# Editing a minibinder against a phosphatase-domain protein

The target is Tyrosine specific protein phosphatases domain-containing protein.

Target sequence: MPIRPSYWPERGQPERTEPFTWIVEGVIAASWWPDPYVFDIFEEKRIKAVVNVCEFDNRKDVPKRFDYHFIHVPDFGVPTEQQIDRFLDIMDQHHAAKEPVVVHCVAGCGRTGQFIIAWCAKVGFIPKGTDPVQWIRARRKCCLETGAQIECAKRLTKKFRG

Starting binder: SEAERKAIELYERMIEAAEKTGSSDVSRFAGILRKSAYTYKDEKELKKAIEFFERSFEEHFLR

The two are predicted to dock like this:
Amino acid sequence: MPIRPSYWPERGQPERTEPFTWIVEGVIAASWWPDPYVFDIFEEKRIKAVVNVCEFDNRKDVPKRFDYHFIHVPDFGVPTEQQIDRFLDIMDQHHAAKEPVVVHCVAGCGRTGQFIIAWCAKVGFIPKGTDPVQWIRARRKCCLETGAQIECAKRLTKKFRG
Amino acid sequence: SEAERKAIELYERMIEAAEKTGSSDVSRFAGILRKSAYTYKDEKELKKAIEFFERSFEEHFLR
């Protein structure tokens, strides 16, 4: 079997994602699909809750000491209003308890970015007059993968920024 | 290393699966495996990650 350590093919999408990024320090973060290395980061960063917003439920993989929430959003999906409202409720509860939350899908970019923007807009972390797409991408470059997700993020920001 | 070789083999399986199904999530998952191999410096951490990625791939992305 040929060994290819020096020639990892770039056959997948170029990855601008990272294992873990605070969107708002100590409050809400994004991650890629967590593995043991990423769970160690969650410990180090004092994360208390994990919200999975992809189509695959990884509850069995997440250590029990984290509160786990799953919101099923298909690949490239745009969340429904009900899914957003559920996320906002989850975040409001954890934030009131001073419990930092990490949100992930597979790469922690598209689906993840939309949910994070909605809540950050609602609670005032995205300043009025600031483009929400530029705001989140300054914090995690890969956020919002499609035009539909960008439009969703703008719509959610208009709806909730107050 | 042995961990790196196993990571490459798993990556190739993931890429083949992504090509056959057209799945962007499988492609993203393969990219994360690749980036973790360059990011995780400790051989023991990489070995644990590869086992985890293999189980996740087989359980969630090949179903």

All structures and outcomes here are computed predictions, not measurements.

## Design 1

Binder E4 has no steady contact; D25 pairs with target R111, near the acidic E55 and D75. What do E4Q and D25E do?

Prediction: Predicted affinity is about the same, so the starting binder remains the parent. E25 keeps the salt bridge and both acidic neighbours, probably preserving the balance of charges.

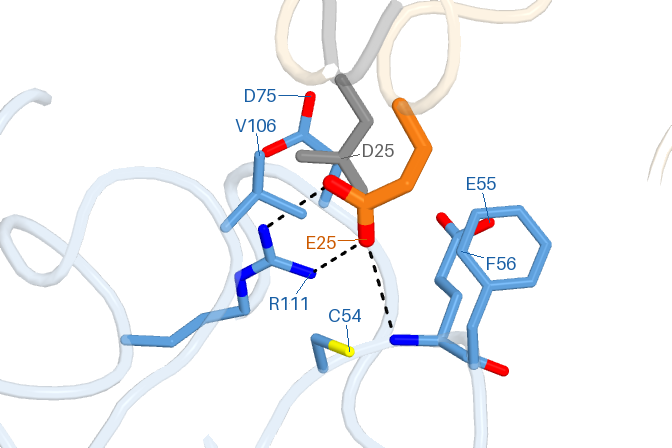
D25E (old side chain gray, new orange) with target E55, D75 and R111 (blue). Dashes in these pictures mark polar contacts in a single prediction; the text counts only contacts that most of the models share.

## Design 2

Binder R5 grazes target I3, and A7 rests on target W8. How do R5K and A7F fare?

Prediction: Little change in binding is expected, and the parent stays. K5 has no steady partner, while F7 still meets target W8, where extra bulk apparently adds little.

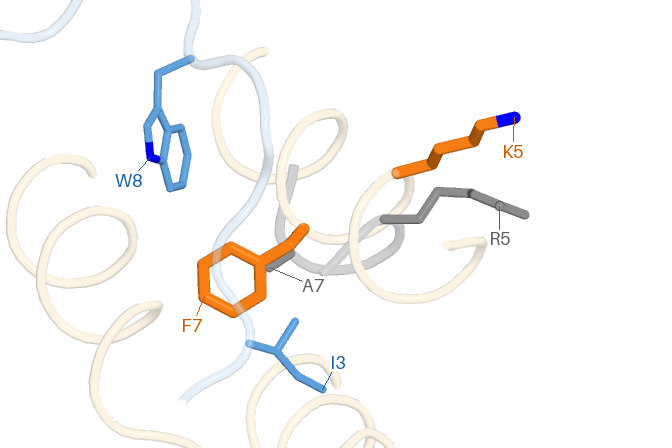
A7F and R5K with target I3 and W8.

## Design 3

Binder F52 lies against target P34, D35, P36 and D61, and binder E59 sits near that last acid. What follows from F52R and E59D?

Prediction: Predicted affinity is lower, and both edits are dropped. The binder shifts; D59 pairs with target K60, but R52 retains only target P36. Losing a ring suited to the prolines may outweigh the new salt bridge.

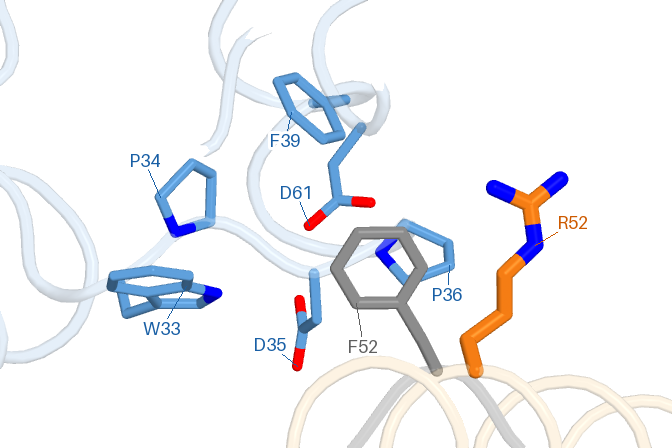
F52R with target P34, D35, P36 and D61.

## Design 4

Binder R5 brushes target I3, while S56 just reaches target W33 and D61. What comes of R5Y and S56N?

Prediction: Modelled affinity holds level, leaving the parent in place. Y5 meets target M1 and P2, and N56 hydrogen-bonds to target W33 and D61. Contacts lost between helix 1 and target P9 and R11 may offset these gains.

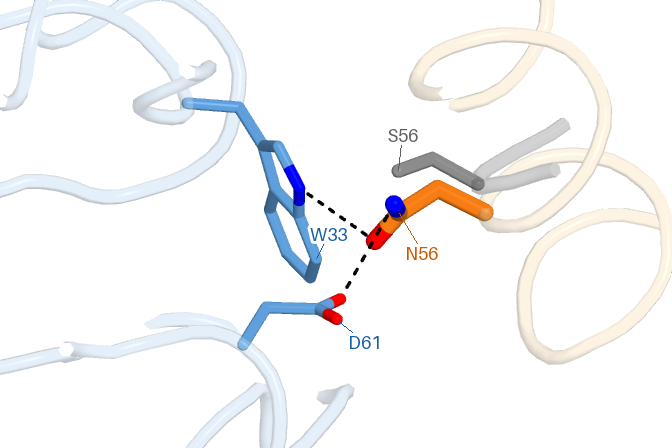
S56N with target W33 and D61.

## Design 5

Binder I8 touches target P5 and W8, A37 touches W8, and H60 touches W33 and F56; binder G31 has no steady partner. How do I8M, G31S, A37V and H60Q affect binding?

Prediction: Expected binding is similar, and the parent stays. M8 and V37 keep target W8, S31 reaches target E15, and Q60 trades target F56 for a hydrogen bond to the D57 backbone. Gains and losses seem to cancel.

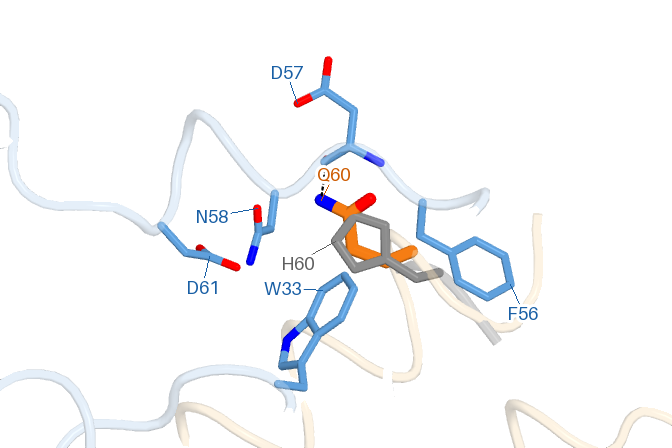
H60Q with target W33, F56 and D57.

## Design 6

In helix 2, binder K35 leans on target W32 and hydrogen-bonds to the T17 backbone; binder S36 only skims W32. What do K35N and S36A do?

Prediction: Predicted affinity is higher, and this becomes the parent. N35, A36 and now Y40 all lie against target W32, while T39 reaches target P19. Smaller side chains may let the helix settle against the tryptophan.

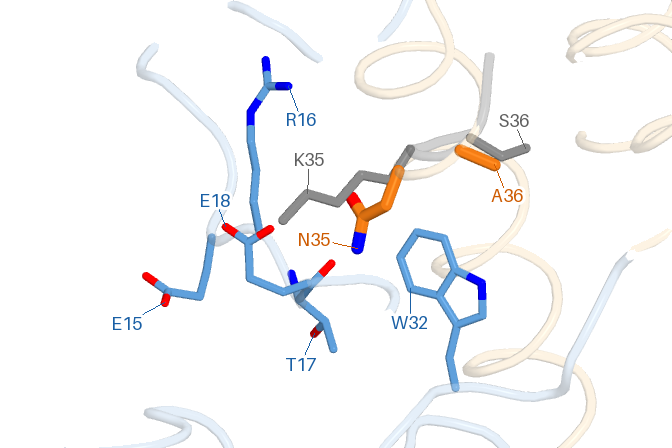
K35N and S36A with target T17 and W32.

## Design 7

Binder R28 forms salt bridges with target D75 and E145. Binder Y11 touches target W8, H60 touches target W33 and F56, and E12 has no steady contact. How do Y11V, E12D, R28E and H60E fare?

Prediction: The edits are predicted to impair binding and are discarded. E28 pairs with target R111 but loses both original bridges and faces the acidic E145; binder E60 loses target W33. The charge reversal is a plausible cause, though not isolated.

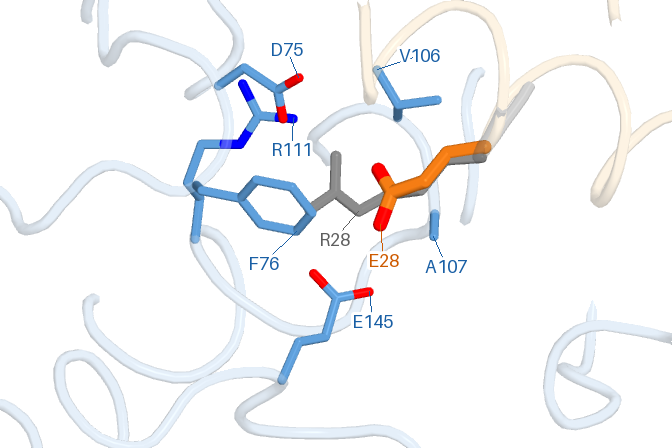
R28E with target D75, R111 and E145.

## Design 8

Binder I8 and Y38 share target W8, and K48 grazes target P36. Binder Y40 hydrogen-bonds to target W32 and D35 and rests on Y37. What follows from I8A, Y38G, Y40A and K48R?

Prediction: This is expected to be a weaker binder, so the parent stays. A8, G38 and A40 make no steady contact, and the binder shifts, probably because several supports vanish together.

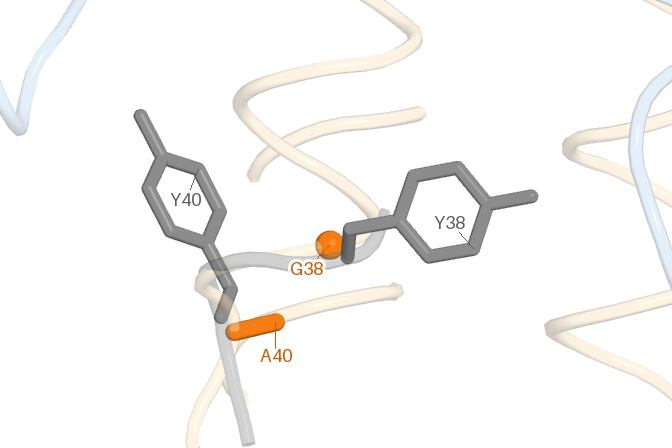
Y38G and Y40A, with the old binder overlaid on the new pose and no target residue near enough to draw.

## Design 9

Binder R28 pairs with target D75 and E145, and S56 hydrogen-bonds to target W33. What comes of R28K and S56F?

Prediction: Computed affinity is about unchanged, and the parent is kept. K28 holds both salt bridges, suggesting that positive charge suffices. The new phenylalanine meets target W33 and F56, but binder H60 and F61 lose W33, perhaps an even trade.

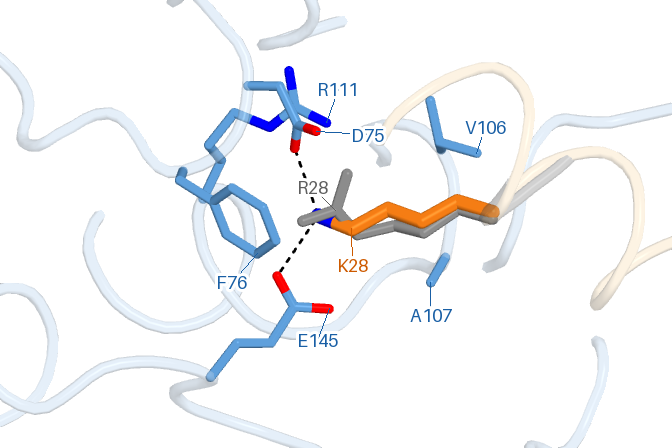
R28K with target D75, F76 and E145.

## Design 10

Binder R5 has no steady partner, and D25 pairs with target R111. How do R5E and D25E affect binding?

Prediction: They are predicted to improve binding and are carried forward. E5 stays free and E25 keeps the bridge, while binder S24 and N35 gain hydrogen bonds to target D75 and T17, respectively. These may help, but Design 1 also had D25E and the S24 bond without benefit, so the cause is uncertain.

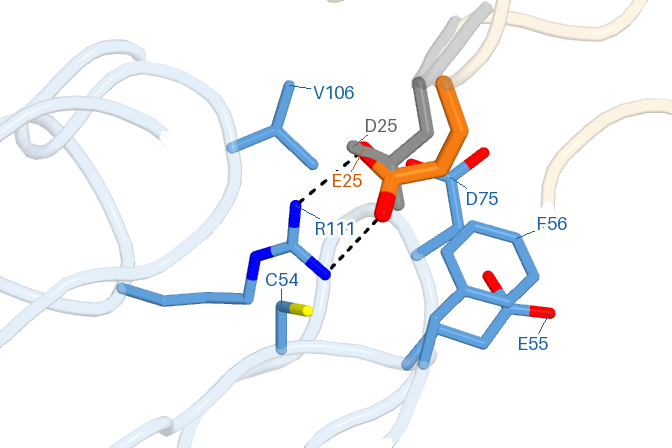
D25E with target F56, D75 and R111.

## Design 11

Binder S24, N35 and S56 hydrogen-bond to target D75, T17 and W33, respectively; binder F61 touches target W33, F56 and V106. What do S24W, N35Y, S56F and F61Y do?

Prediction: Predicted affinity falls, and the parent stays. Y35 finds the target P14 backbone, but W24 loses contact, Y61 keeps only target F56, and E25 loses target R111. These losses probably dominate.

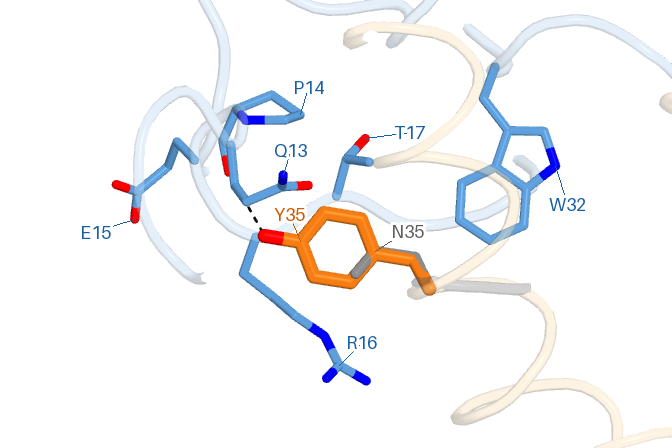
N35Y with target P14, R16, T17 and W32.

## Design 12

Binder R28 bridges target D75 and E145, and A49 lightly touches target D35. How do R28K and A49S fare?

Prediction: Binding is expected to match the parent, which is retained. Lysine again serves both acids. S49 hydrogen-bonds to target D35, perhaps only repaying the cost of displacing water.

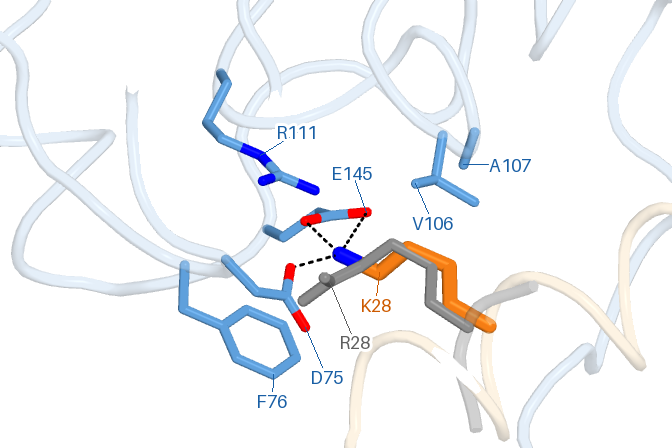
R28K with target D75 and E145.

## Design 13

Binder N35 hydrogen-bonds to target T17, and Y40 to target W32 and D35. What follows from N35T and Y40I?

Prediction: Predicted affinity is far lower, and neither edit is kept. T35 bonds to the target E15 backbone instead, and I40 touches only target Y37. Isoleucine lacks the tyrosine's ring and hydroxyl, a likely cause, although N35T may contribute.

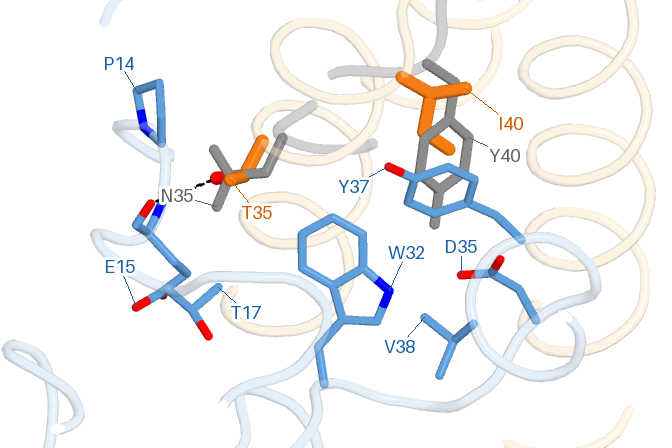
N35T and Y40I with target E15, T17, W32, D35 and Y37.

## Design 14

Binder E4 touches target I3, I32 sits against target W32, V106 and A107, and E45 against target Y37; binder A17 has no steady contact. What comes of E4Q, A17H, I32V and E45V?

Prediction: This is expected to be a stronger binder and becomes the parent. Q4 and H17 lack steady partners, and both valines keep the existing ones. The contacts do not explain the gain, though valine may suit the target Y37 ring better than a charged glutamate.

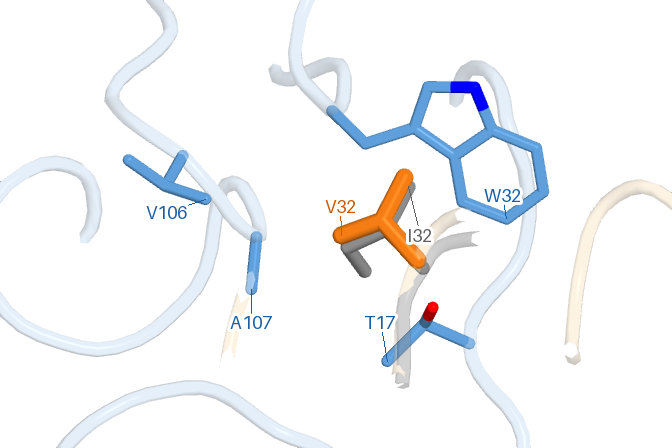
I32V with target W32, V106 and A107.

## Design 15

Binder I8 rests on target W8, and R28 pairs with target D75 and E145. How do I8A and R28K affect binding?

Prediction: Modelled affinity scarcely moves, and the parent stays. K28 keeps both bridges. A8 loses target W8 and binder E19 loses target R11, suggesting that neither contact is essential.

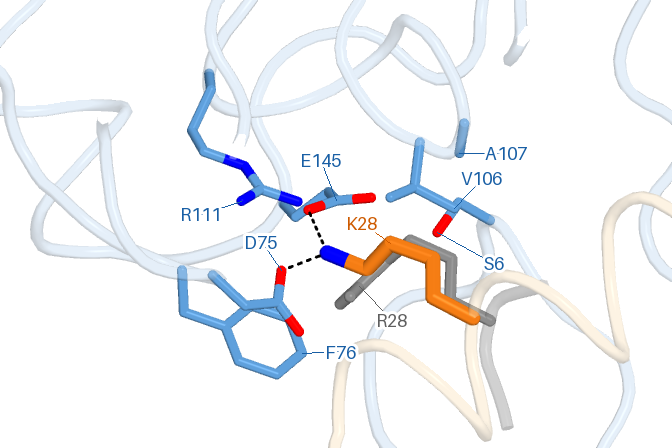
R28K with target D75, F76 and E145.

## Design 16

Binder I8 touches target W8, and E12 grazes target Y7. Binder V32 meets target W32, V106 and A107, while F52 covers target P34, D35, P36, F39 and D61. What do I8W, E12F, V32L and F52M do?

Prediction: A much weaker binder is expected, so the parent stands. The new rings reach target R4 and P2, but L32 trades target A107 for W33, M52 loses target P34, and binder A36 leaves target W32. Leucine may crowd helix 2, and methionine may cover the prolines less well.

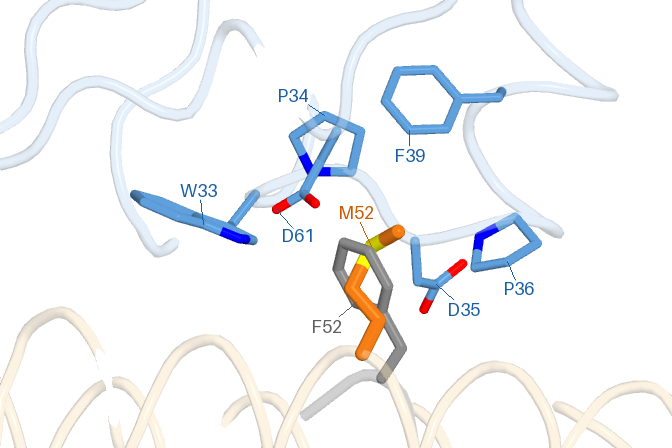
F52M with target P34, P36 and F39.

## Design 17

Binder E19 pairs with target R11, R34 touches target W8, and F61 touches target W33, F56 and V106; binder K41 has no steady partner. How do E19W, R34L, K41R and F61Y fare?

Prediction: Predicted affinity is lower, and the edits are dropped. W19 loses the bridge, L34 moves to target Y7, and Y61 again keeps only target F56. Binder S56 also loses target W33. The added hydroxyl may fit this nonpolar patch poorly.

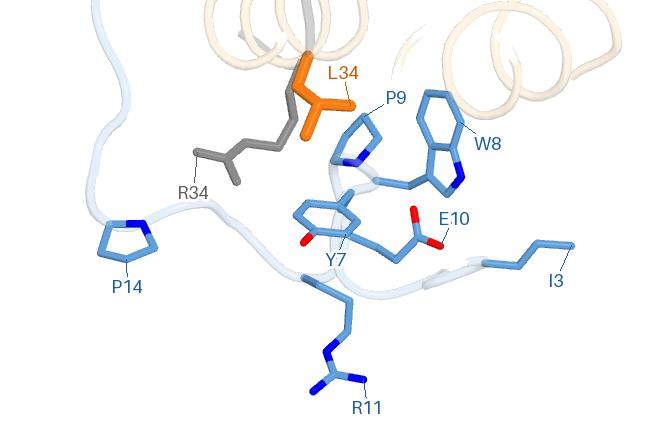
R34L with target Y7 and W8.

## Design 18

Binder Q4 has no steady contact, Y11 touches target W8 and P9, Y40 bonds to target W32 and D35, and V45 touches target Y37. What follows from Q4W, Y11M, Y40V and V45D?

Prediction: The set is predicted to impair binding, and the parent stays. W4 spreads over the target's N-terminal loop and M11 adds target Q13, but V40 and D45 lose their former partners. The new packing apparently cannot replace those contacts.

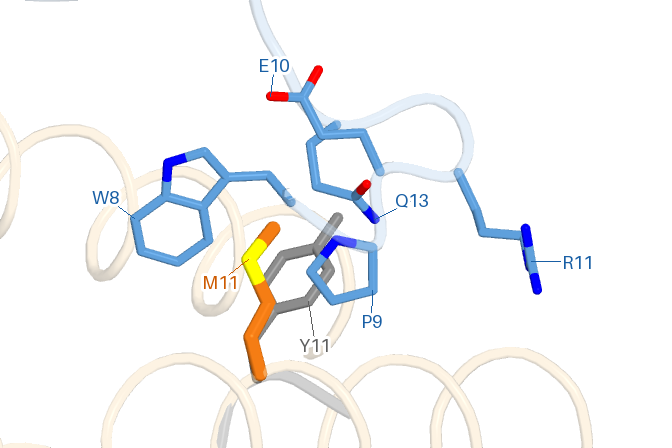
Y11M with target W8, P9 and Q13.

## What the predictions favor

Design 14 is the best overall, with far higher predicted affinity than the start and a confidently modelled interface. It carries E4Q, R5E, A17H, D25E, I32V, K35N, S36A and E45V.

Final binder: SEAQEKAIELYERMIEHAEKTGSSEVSRFAGVLRNAAYTYKDEKVLKKAIEFFERSFEEHFLR

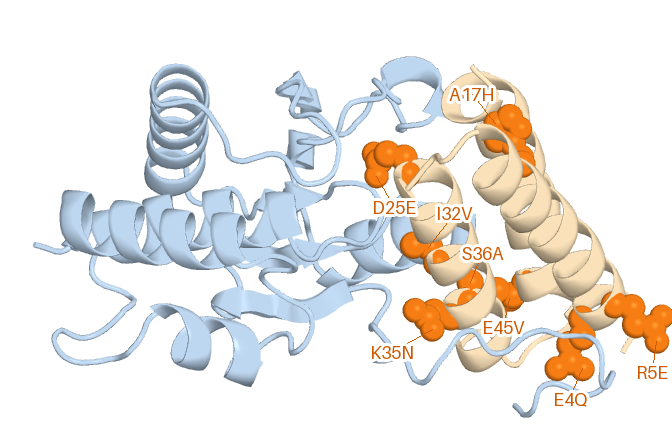
The final complex, with the target pale blue, the binder pale orange and side chains changed from the start as orange spheres.

Because edits always came in groups, each position's role is an inference. The predictions favor three aromatic anchors on the binder: Y40 hydrogen-bonding to target W32 and D35, F52 over target P34 and P36, and F61 against target W33, F56 and V106. Every design replacing one has lower predicted affinity, as do both that replace binder Y11 beside target W8.

In helix 2, they favor an acid at 25 facing target R111, and arginine or lysine at 28 facing target D75 and E145. Compact side chains appear to suit target W32, namely binder V32, N35 and A36. In helix 3, nonpolar V45 appears to suit target Y37.

The predictions argue against an acid at 28, an aliphatic residue at 40, arginine or methionine at 52, and tyrosine at 61. Adding large rings to helix 1 can create contacts, but no design that does so has higher predicted affinity.